Student: What chemical problem does this HTH arsR-type domain-containing protein pose for a binder?

Tutor: The site mixes positively charged arginines and lysines with small polar side chains and a few hydrophobic ones. A binder has to make up for the water it displaces from the polar groups while fitting closely against the rest. All structures and binding outcomes here are computer predictions, not measurements.

Student: The target sequence is: MNNSKFQIPNETDIARSVEIFKAFGDQTRYKILSLLFCQTLSVNEIAQEIGISQSAISHQLKILRQSRLVKGTRDGQKIKYSLADEHIITIFEQVKEHIAEN

The starting design, a 75-residue minibinder, is: DESAFQELLDQVIDELAEFMDALDDGTMSEADLDKYIDDFVDQVGDPEDAEKLRKKAKKFIDEMFAYEKEQEKQD

Predicted structure:
Amino acid sequence: MNNSKFQIPNETDIARSVEIFKAFGDQTRYKILSLLFCQTLSVNEIAQEIGISQSAISHQLKILRQSRLVKGTRDGQKIKYSLADEHIITIFEQVKEHIAEN
Amino acid sequence: DESAFQELLDQVIDELAEFMDALDDGTMSEADLDKYIDDFVDQVGDPEDAEKLRKKAKKFIDEMFAYEKEQEKQD
Repeated sequence: MNNSKFQIPNETDIARSVEIFKAFGDQTRYKILSLLFCQTLSVNEIAQEIGISQSAISHQLKILRQSRLVKGTRDGQKIKYSLADEHIITIFEQVKEHIAEN
Repeated sequence: DESAFQELLDQVIDELAEFMDALDDGTMSEADLDKYIDDFVDQVGDPEDAEKLRKKAKKFIDEMFAYEKEQEKQD
């Protein structure tokens, strides 16, 4: 936000922010986000890479989509998924840097 | 030929996933979902492939509902 003073966000912003962190806080969803870091993949391709069913991946992608962490783009008769925007990439990079620190 | 069937299945799965979003916001019903599956399966020329596709589509939907129910317990 454009406020230079730190404040507790309004309840709507808190809820939306918590949903994003919950979406990141699942091992399967984190693997999906990692695969989409530099590429665009279909449900079938993601399922093959992670080694779980298409339904499980579709469910996880729905959560990620609703949290605006990924987006689906129709490519012919298939939907290809990618990270929603560069902010998600930055979050990944910060987490990686944090866990690598001693 | 198996590749062609997989392409049809991928298309159906993509449409069903979008349909699940429409169910959540109330713009479509489970009856609409059943009709969509019936209409899509009716376009499949080989009866064995059509039956196989229907079973896989139904299984996908059942699994999606089960996952959503499990997710609600965690949230």

How do they meet?

Tutor: The binder's helix 1 presents acidic side chains to target K62, R65, R74 and K78. Its helix 3 lies against the target helix bearing S55, A56, S58 and H59.

Student: Will the target be bound less tightly after L9F?

Tutor: No, about equally tightly, by prediction. Binder L9, in helix 1, has no steady target contact, and phenylalanine only grazes target Q54. The starting design stays.

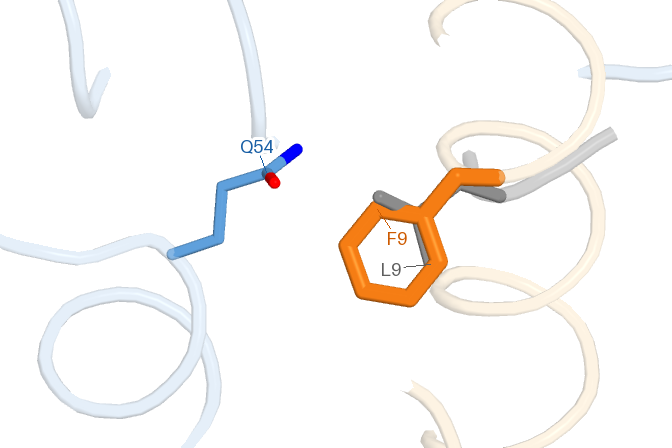
L9F beside target Q54, with the old side chain gray, the new one orange and target residues blue. Here and below, any dashes link polar atoms that lie close in one sampled model; the text counts only contacts that most of the models share.

Student: Would M64S be a stronger or a weaker candidate?

Tutor: Weaker, the model suggests. The methionine in helix 3 rests against target S58 and H59, while the serine variant cannot be placed reliably. Serine is probably too short to fill that space.

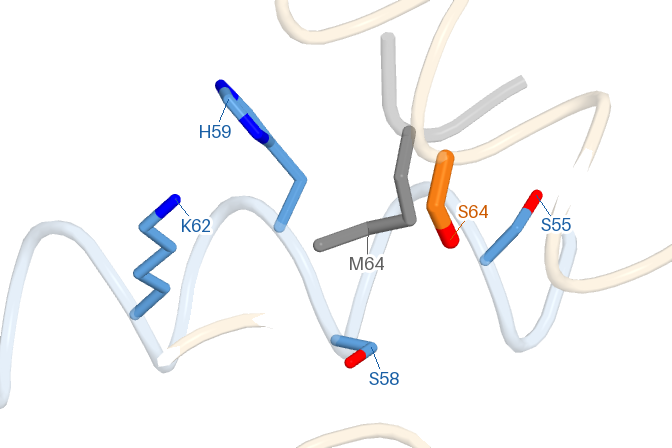
M64S with target S55, S58, H59 and K62.

Student: Does binding survive D21S intact?

Tutor: No, it is predicted to weaken. Binder D21, in helix 1, forms a salt bridge with target R65. The variant's position is uncertain, but losing that negative charge is a plausible cause.

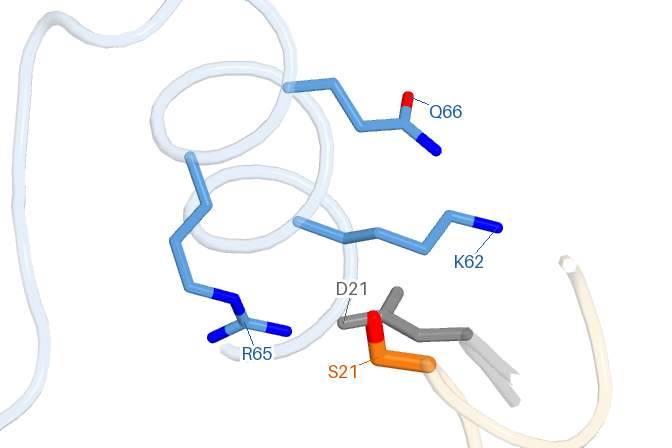
D21S with target K62, R65 and Q66.

Student: Rank E7T/M64I against the best design so far.

Tutor: The existing design is predicted to bind more strongly. The variant gives up both E7, the helix 1 partner of target K78, and the methionine against S58 and H59. It has no dependable placement, and either substitution could be responsible.

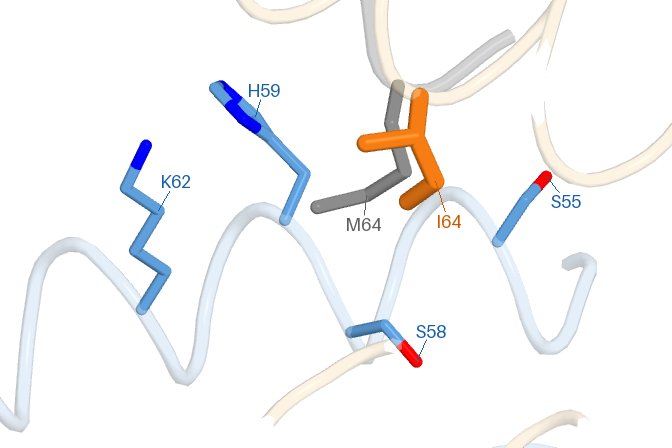
M64I with target S55, S58, H59 and K62.

Student: Should I worry about E15W?

Tutor: No, it seems to leave predicted binding alone. A helix 1 salt bridge to target R74 gives way to a glancing tryptophan contact, so that pairing looks dispensable here. The substitution is not kept.

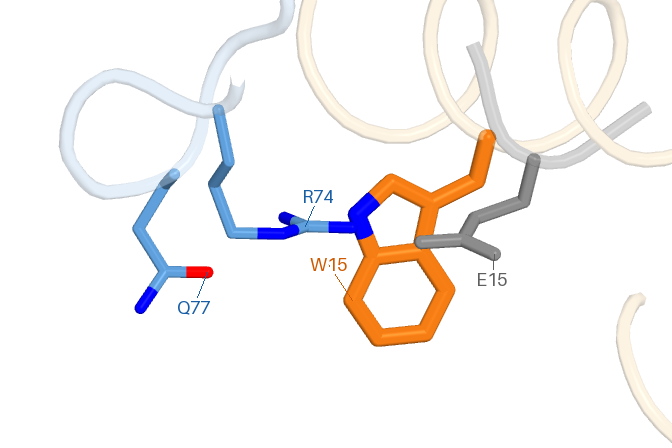
E15W with target R74 and Q77.

Student: Will the target be held less tightly after D14E/D24E?

Tutor: Yes, in the model, which finds no convincing arrangement. In helix 1, D14 hydrogen-bonds to the backbone of target I79, and D24 pairs with K62. Glutamate keeps the charge but is longer, which may spoil the geometry at either position.

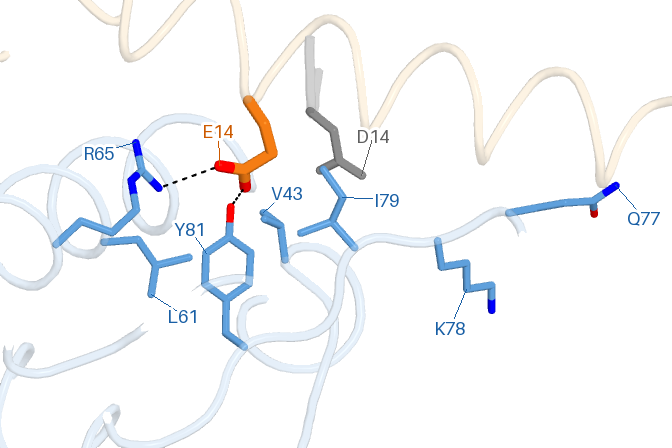
D14E with target residues including Q77, K78 and I79.

Student: Is D10E/E15N a stronger or a weaker candidate?

Tutor: Weaker, it seems, and its modelled position is unclear. The original helix 1 residues hydrogen-bond to target Q54 and pair with R74, respectively. Since position 15 tolerates tryptophan, I suspect D10E, though this pair cannot settle it.

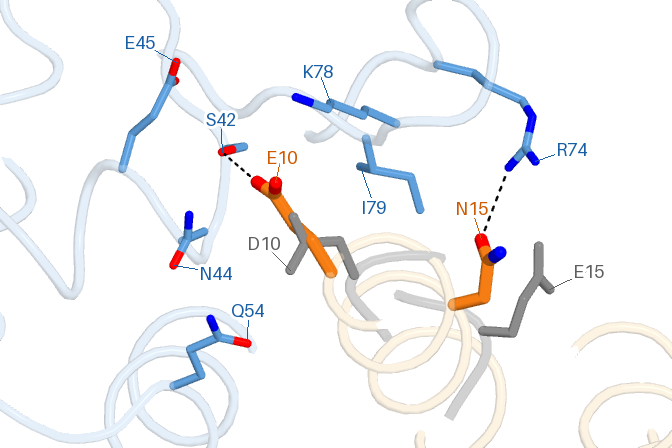
D10E/E15N with target residues including N44, Q54 and R74.

Student: Does binding survive E18L?

Tutor: Yes, and it is predicted to improve greatly. The helix 1 glutamate pairs with target R74 and touches I79. Leucine gives up the salt bridge and nestles against I79 and R65. Binder A17 also gains a backbone hydrogen bond to R65, and D24 a hydrogen bond to Q66. Isoleucine and the carbon stretch of arginine probably suit a hydrophobic neighbour better than a charged one. This becomes the best design so far.

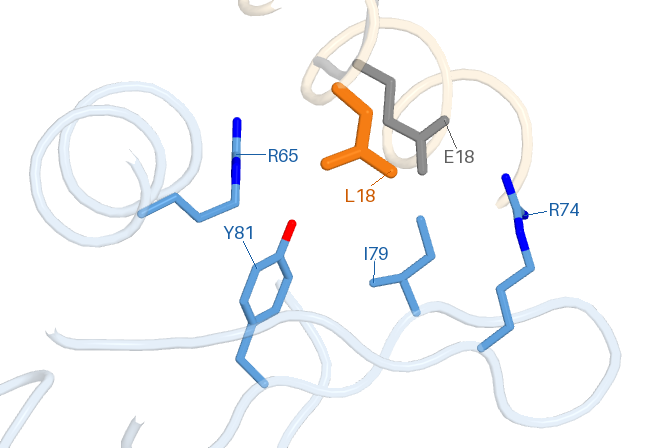
E18L with target R65, R74, I79 and Y81.

Student: Which binds more strongly, Y67I or the E18L design it builds on?

Tutor: The E18L design, by prediction. Isoleucine in helix 3 touches target S55, A56 and H59, just as tyrosine does. Binder M64 gains contact with S55, while M20 loses K62. Those contacts don't clearly explain the drop, though a flat ring may fit better.

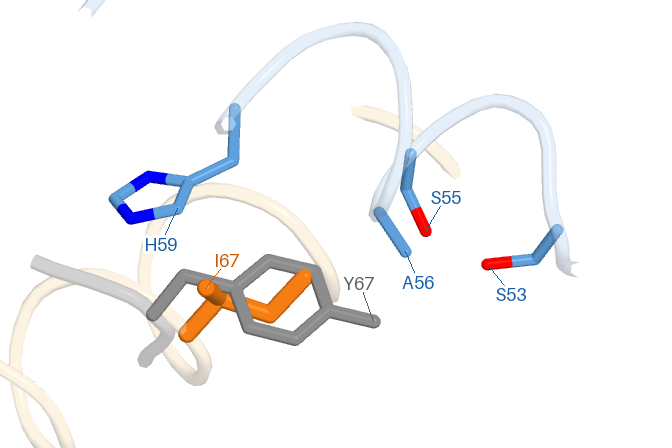
Y67I with target S53, S55, A56 and H59.

Student: Could D75Q wreck binding?

Tutor: No, predicted binding is about the same. Neither side chain at the binder's loop end makes steady target contact, and D75 stays.

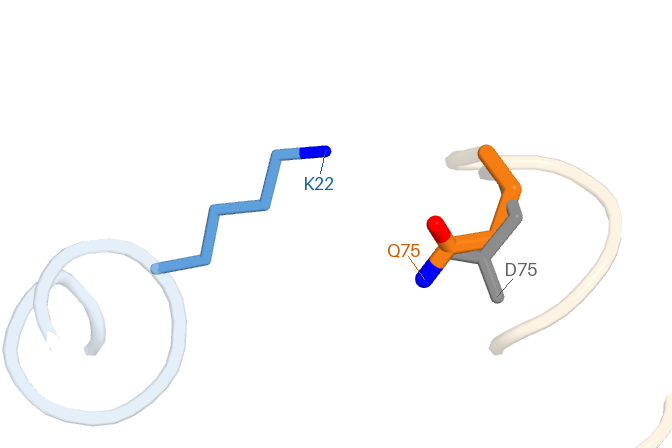
D75Q with target K22.

Student: Will the target be bound less tightly after D21W?

Tutor: Yes, less tightly in the model. Tryptophan leans on target K62 and R65 but cannot form the salt bridge. Binder A17 and L18 lose R65, and M20 loses K62, suggesting that the aspartate holds R65 in place for its neighbours.

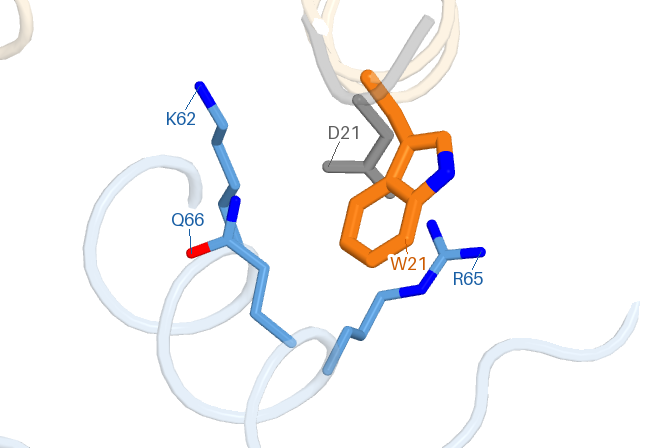
D21W with target K62, R65 and Q66.

Student: Would D10T make a stronger or a weaker candidate?

Tutor: Weaker, it appears from the prediction. Aspartate touches target N44 and hydrogen-bonds to Q54, whereas threonine lies against K78. Binder I13 picks up Q54, but A17 and L18 lose R65, and M20 loses K62. Helix 1 may be settling differently.

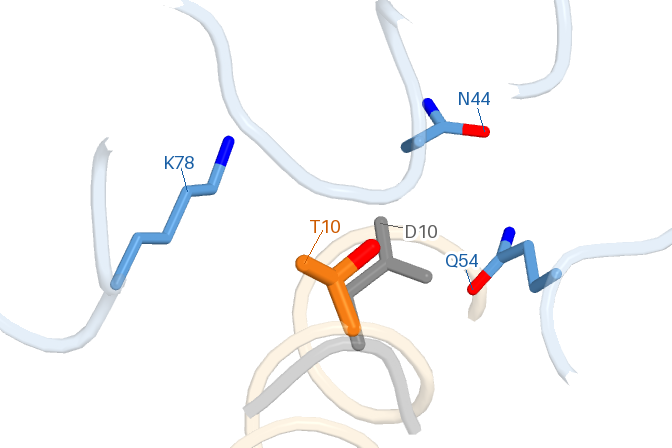
D10T with target N44, Q54 and K78.

Student: Does binding come through D14S intact?

Tutor: No, modelled binding weakens. Serine still touches target I79 but lacks the hydrogen bond to its backbone, and binder D24 loses its bond to Q66. New contacts, including a salt bridge from D10 to target K78, don't compensate. Aspartate probably has the reach that the backbone bond needs.

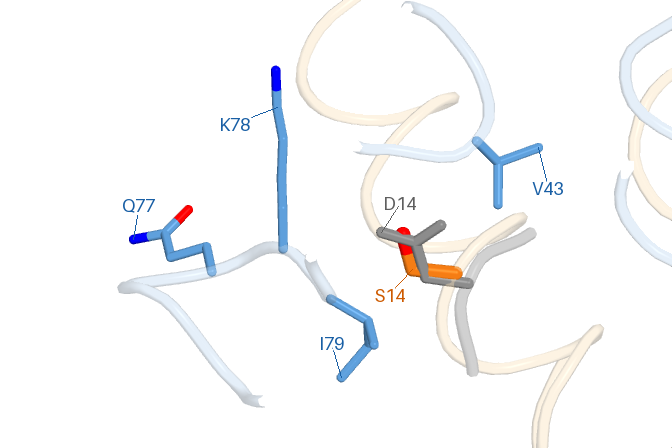
D14S with target V43, Q77, K78 and I79.

Student: How does D21G rank against the best design so far?

Tutor: The E18L design is expected to bind more strongly. Glycine only skims target K62 and R65. The salt bridge goes, along with the same neighbouring contacts lost with tryptophan, so bulk alone is unlikely to explain that earlier result.

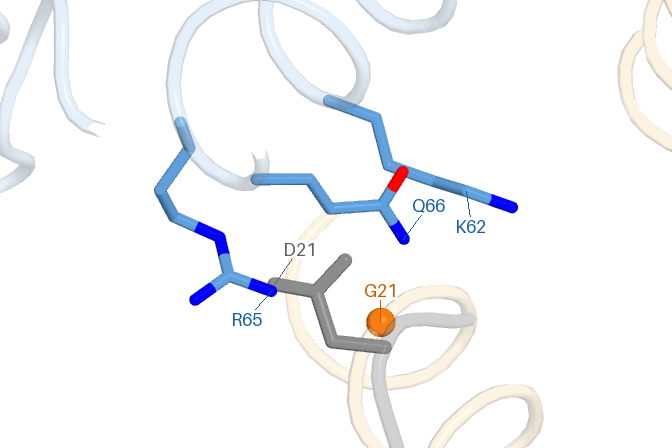
D21G with target K62, R65 and Q66.

Student: Should D21V concern me?

Tutor: Yes, binding is predicted to worsen. Valine meets target K62 instead of pairing with R65, and binder A17 and L18 again lose R65, despite new contacts for I13 and D24. The missing carboxylate is what all these position 21 variants share.

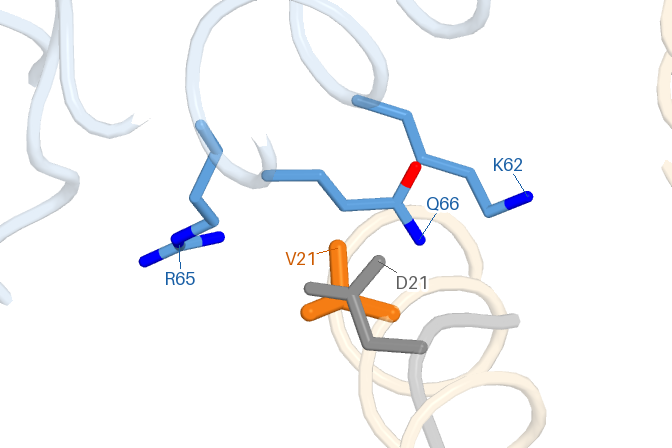
D21V with target K62, R65 and Q66.

Student: Will the target be held less tightly after M64V?

Tutor: Yes, far less tightly by prediction, with no trustworthy placement. Short, branched valine probably cannot reach across target S58 and H59 as flexible methionine does, a reading that also fits the serine and isoleucine variants.

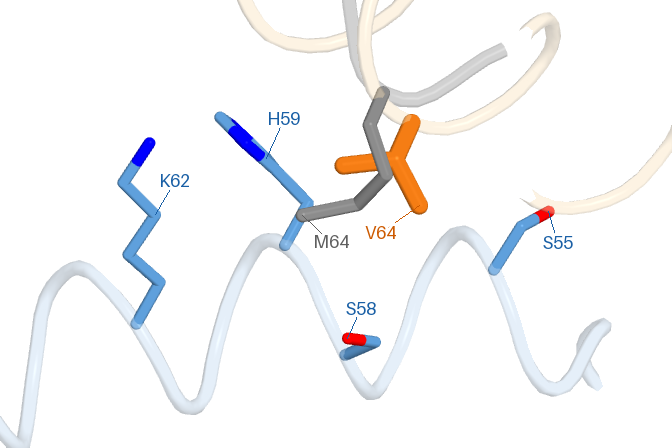
M64V with target S55, S58, H59 and K62.

Student: Would Y67H be a stronger or a weaker candidate?

Tutor: Stronger, the model suggests. Histidine keeps tyrosine's contacts with target S55, A56 and H59, and adds hydrogen bonds to S55 and the backbone of A56. Its compact, polar ring seems to offer what isoleucine cannot, although binder D10 loses its bond to Q54. The best design so far is now E18L/Y67H.

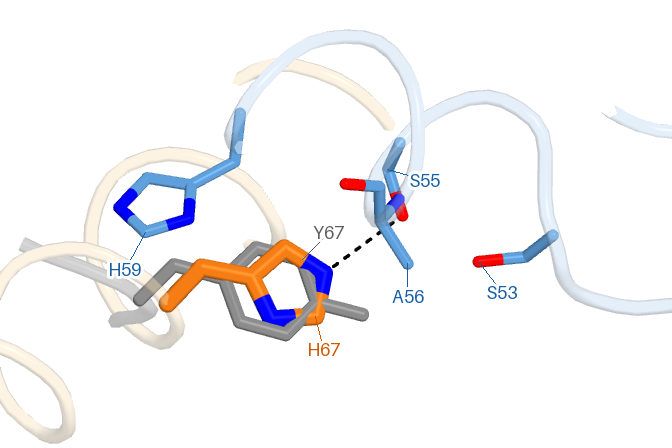
Y67H with target S53, S55, A56 and H59.

Student: Does binding survive D10N/Q71Y intact?

Tutor: Yes, and predicted binding improves. D10 now only brushes target N44 and Q54, whereas asparagine sits against N44 and restores the Q54 hydrogen bond. In helix 3, tyrosine covers target H59 and I63, as glutamine does, perhaps more fully. Binder E68 also gains a hydrogen bond to H59. Both substitutions are kept, but neither can be credited alone.

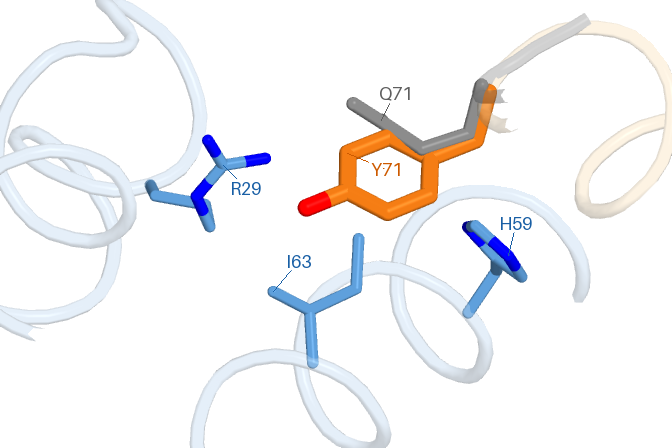
Q71Y with target R29, H59 and I63.

Student: Which design is best overall?

Tutor: D10N/E18L/Y67H/Q71Y, which has a confidently modelled interface and is predicted to bind far better than the start.

Its sequence is: DESAFQELLNQVIDELALFMDALDDGTMSEADLDKYIDDFVDQVGDPEDAEKLRKKAKKFIDEMFAHEKEYEKQD

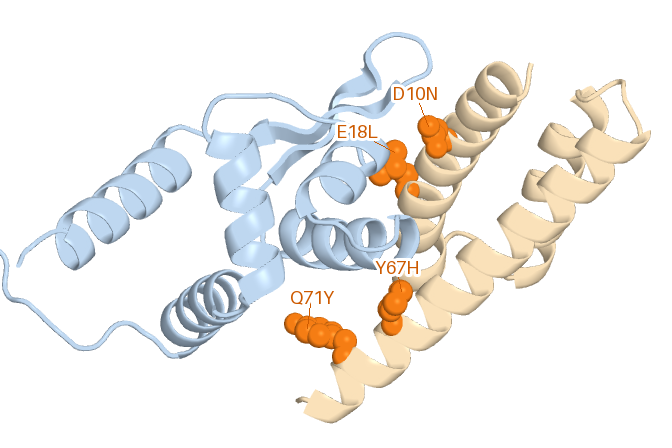
The final complex, with the target pale blue, the binder pale orange and side chains that differ from the start as orange spheres.

Student: So what does this target want from a binder?

Tutor: On the binder's helix 1, the predictions favor hydrophobic leucine at 18 against target R65 and I79, flanked by aspartates at 14 for the I79 backbone and at 21 for R65. D24 engages target K62 and Q66. On helix 3, they favor methionine at 64 across S58 and H59, and a small hydrogen-bonding ring at 67 beside S55 and A56. Asparagine at 10 and tyrosine at 71 are favored as a pair. F60, E63 and E68 also contact the target, but remain untested.

The predictions argue against uncharged residues at 21, short or branched ones at 64, serine at 14, threonine at 10 and isoleucine at 67. The single substitutions at 9, 15 and 75 make little difference. Even on this positively charged site, each salt bridge needs judging separately: the one from position 21 appears important, while position 18 does far better with a hydrophobic contact.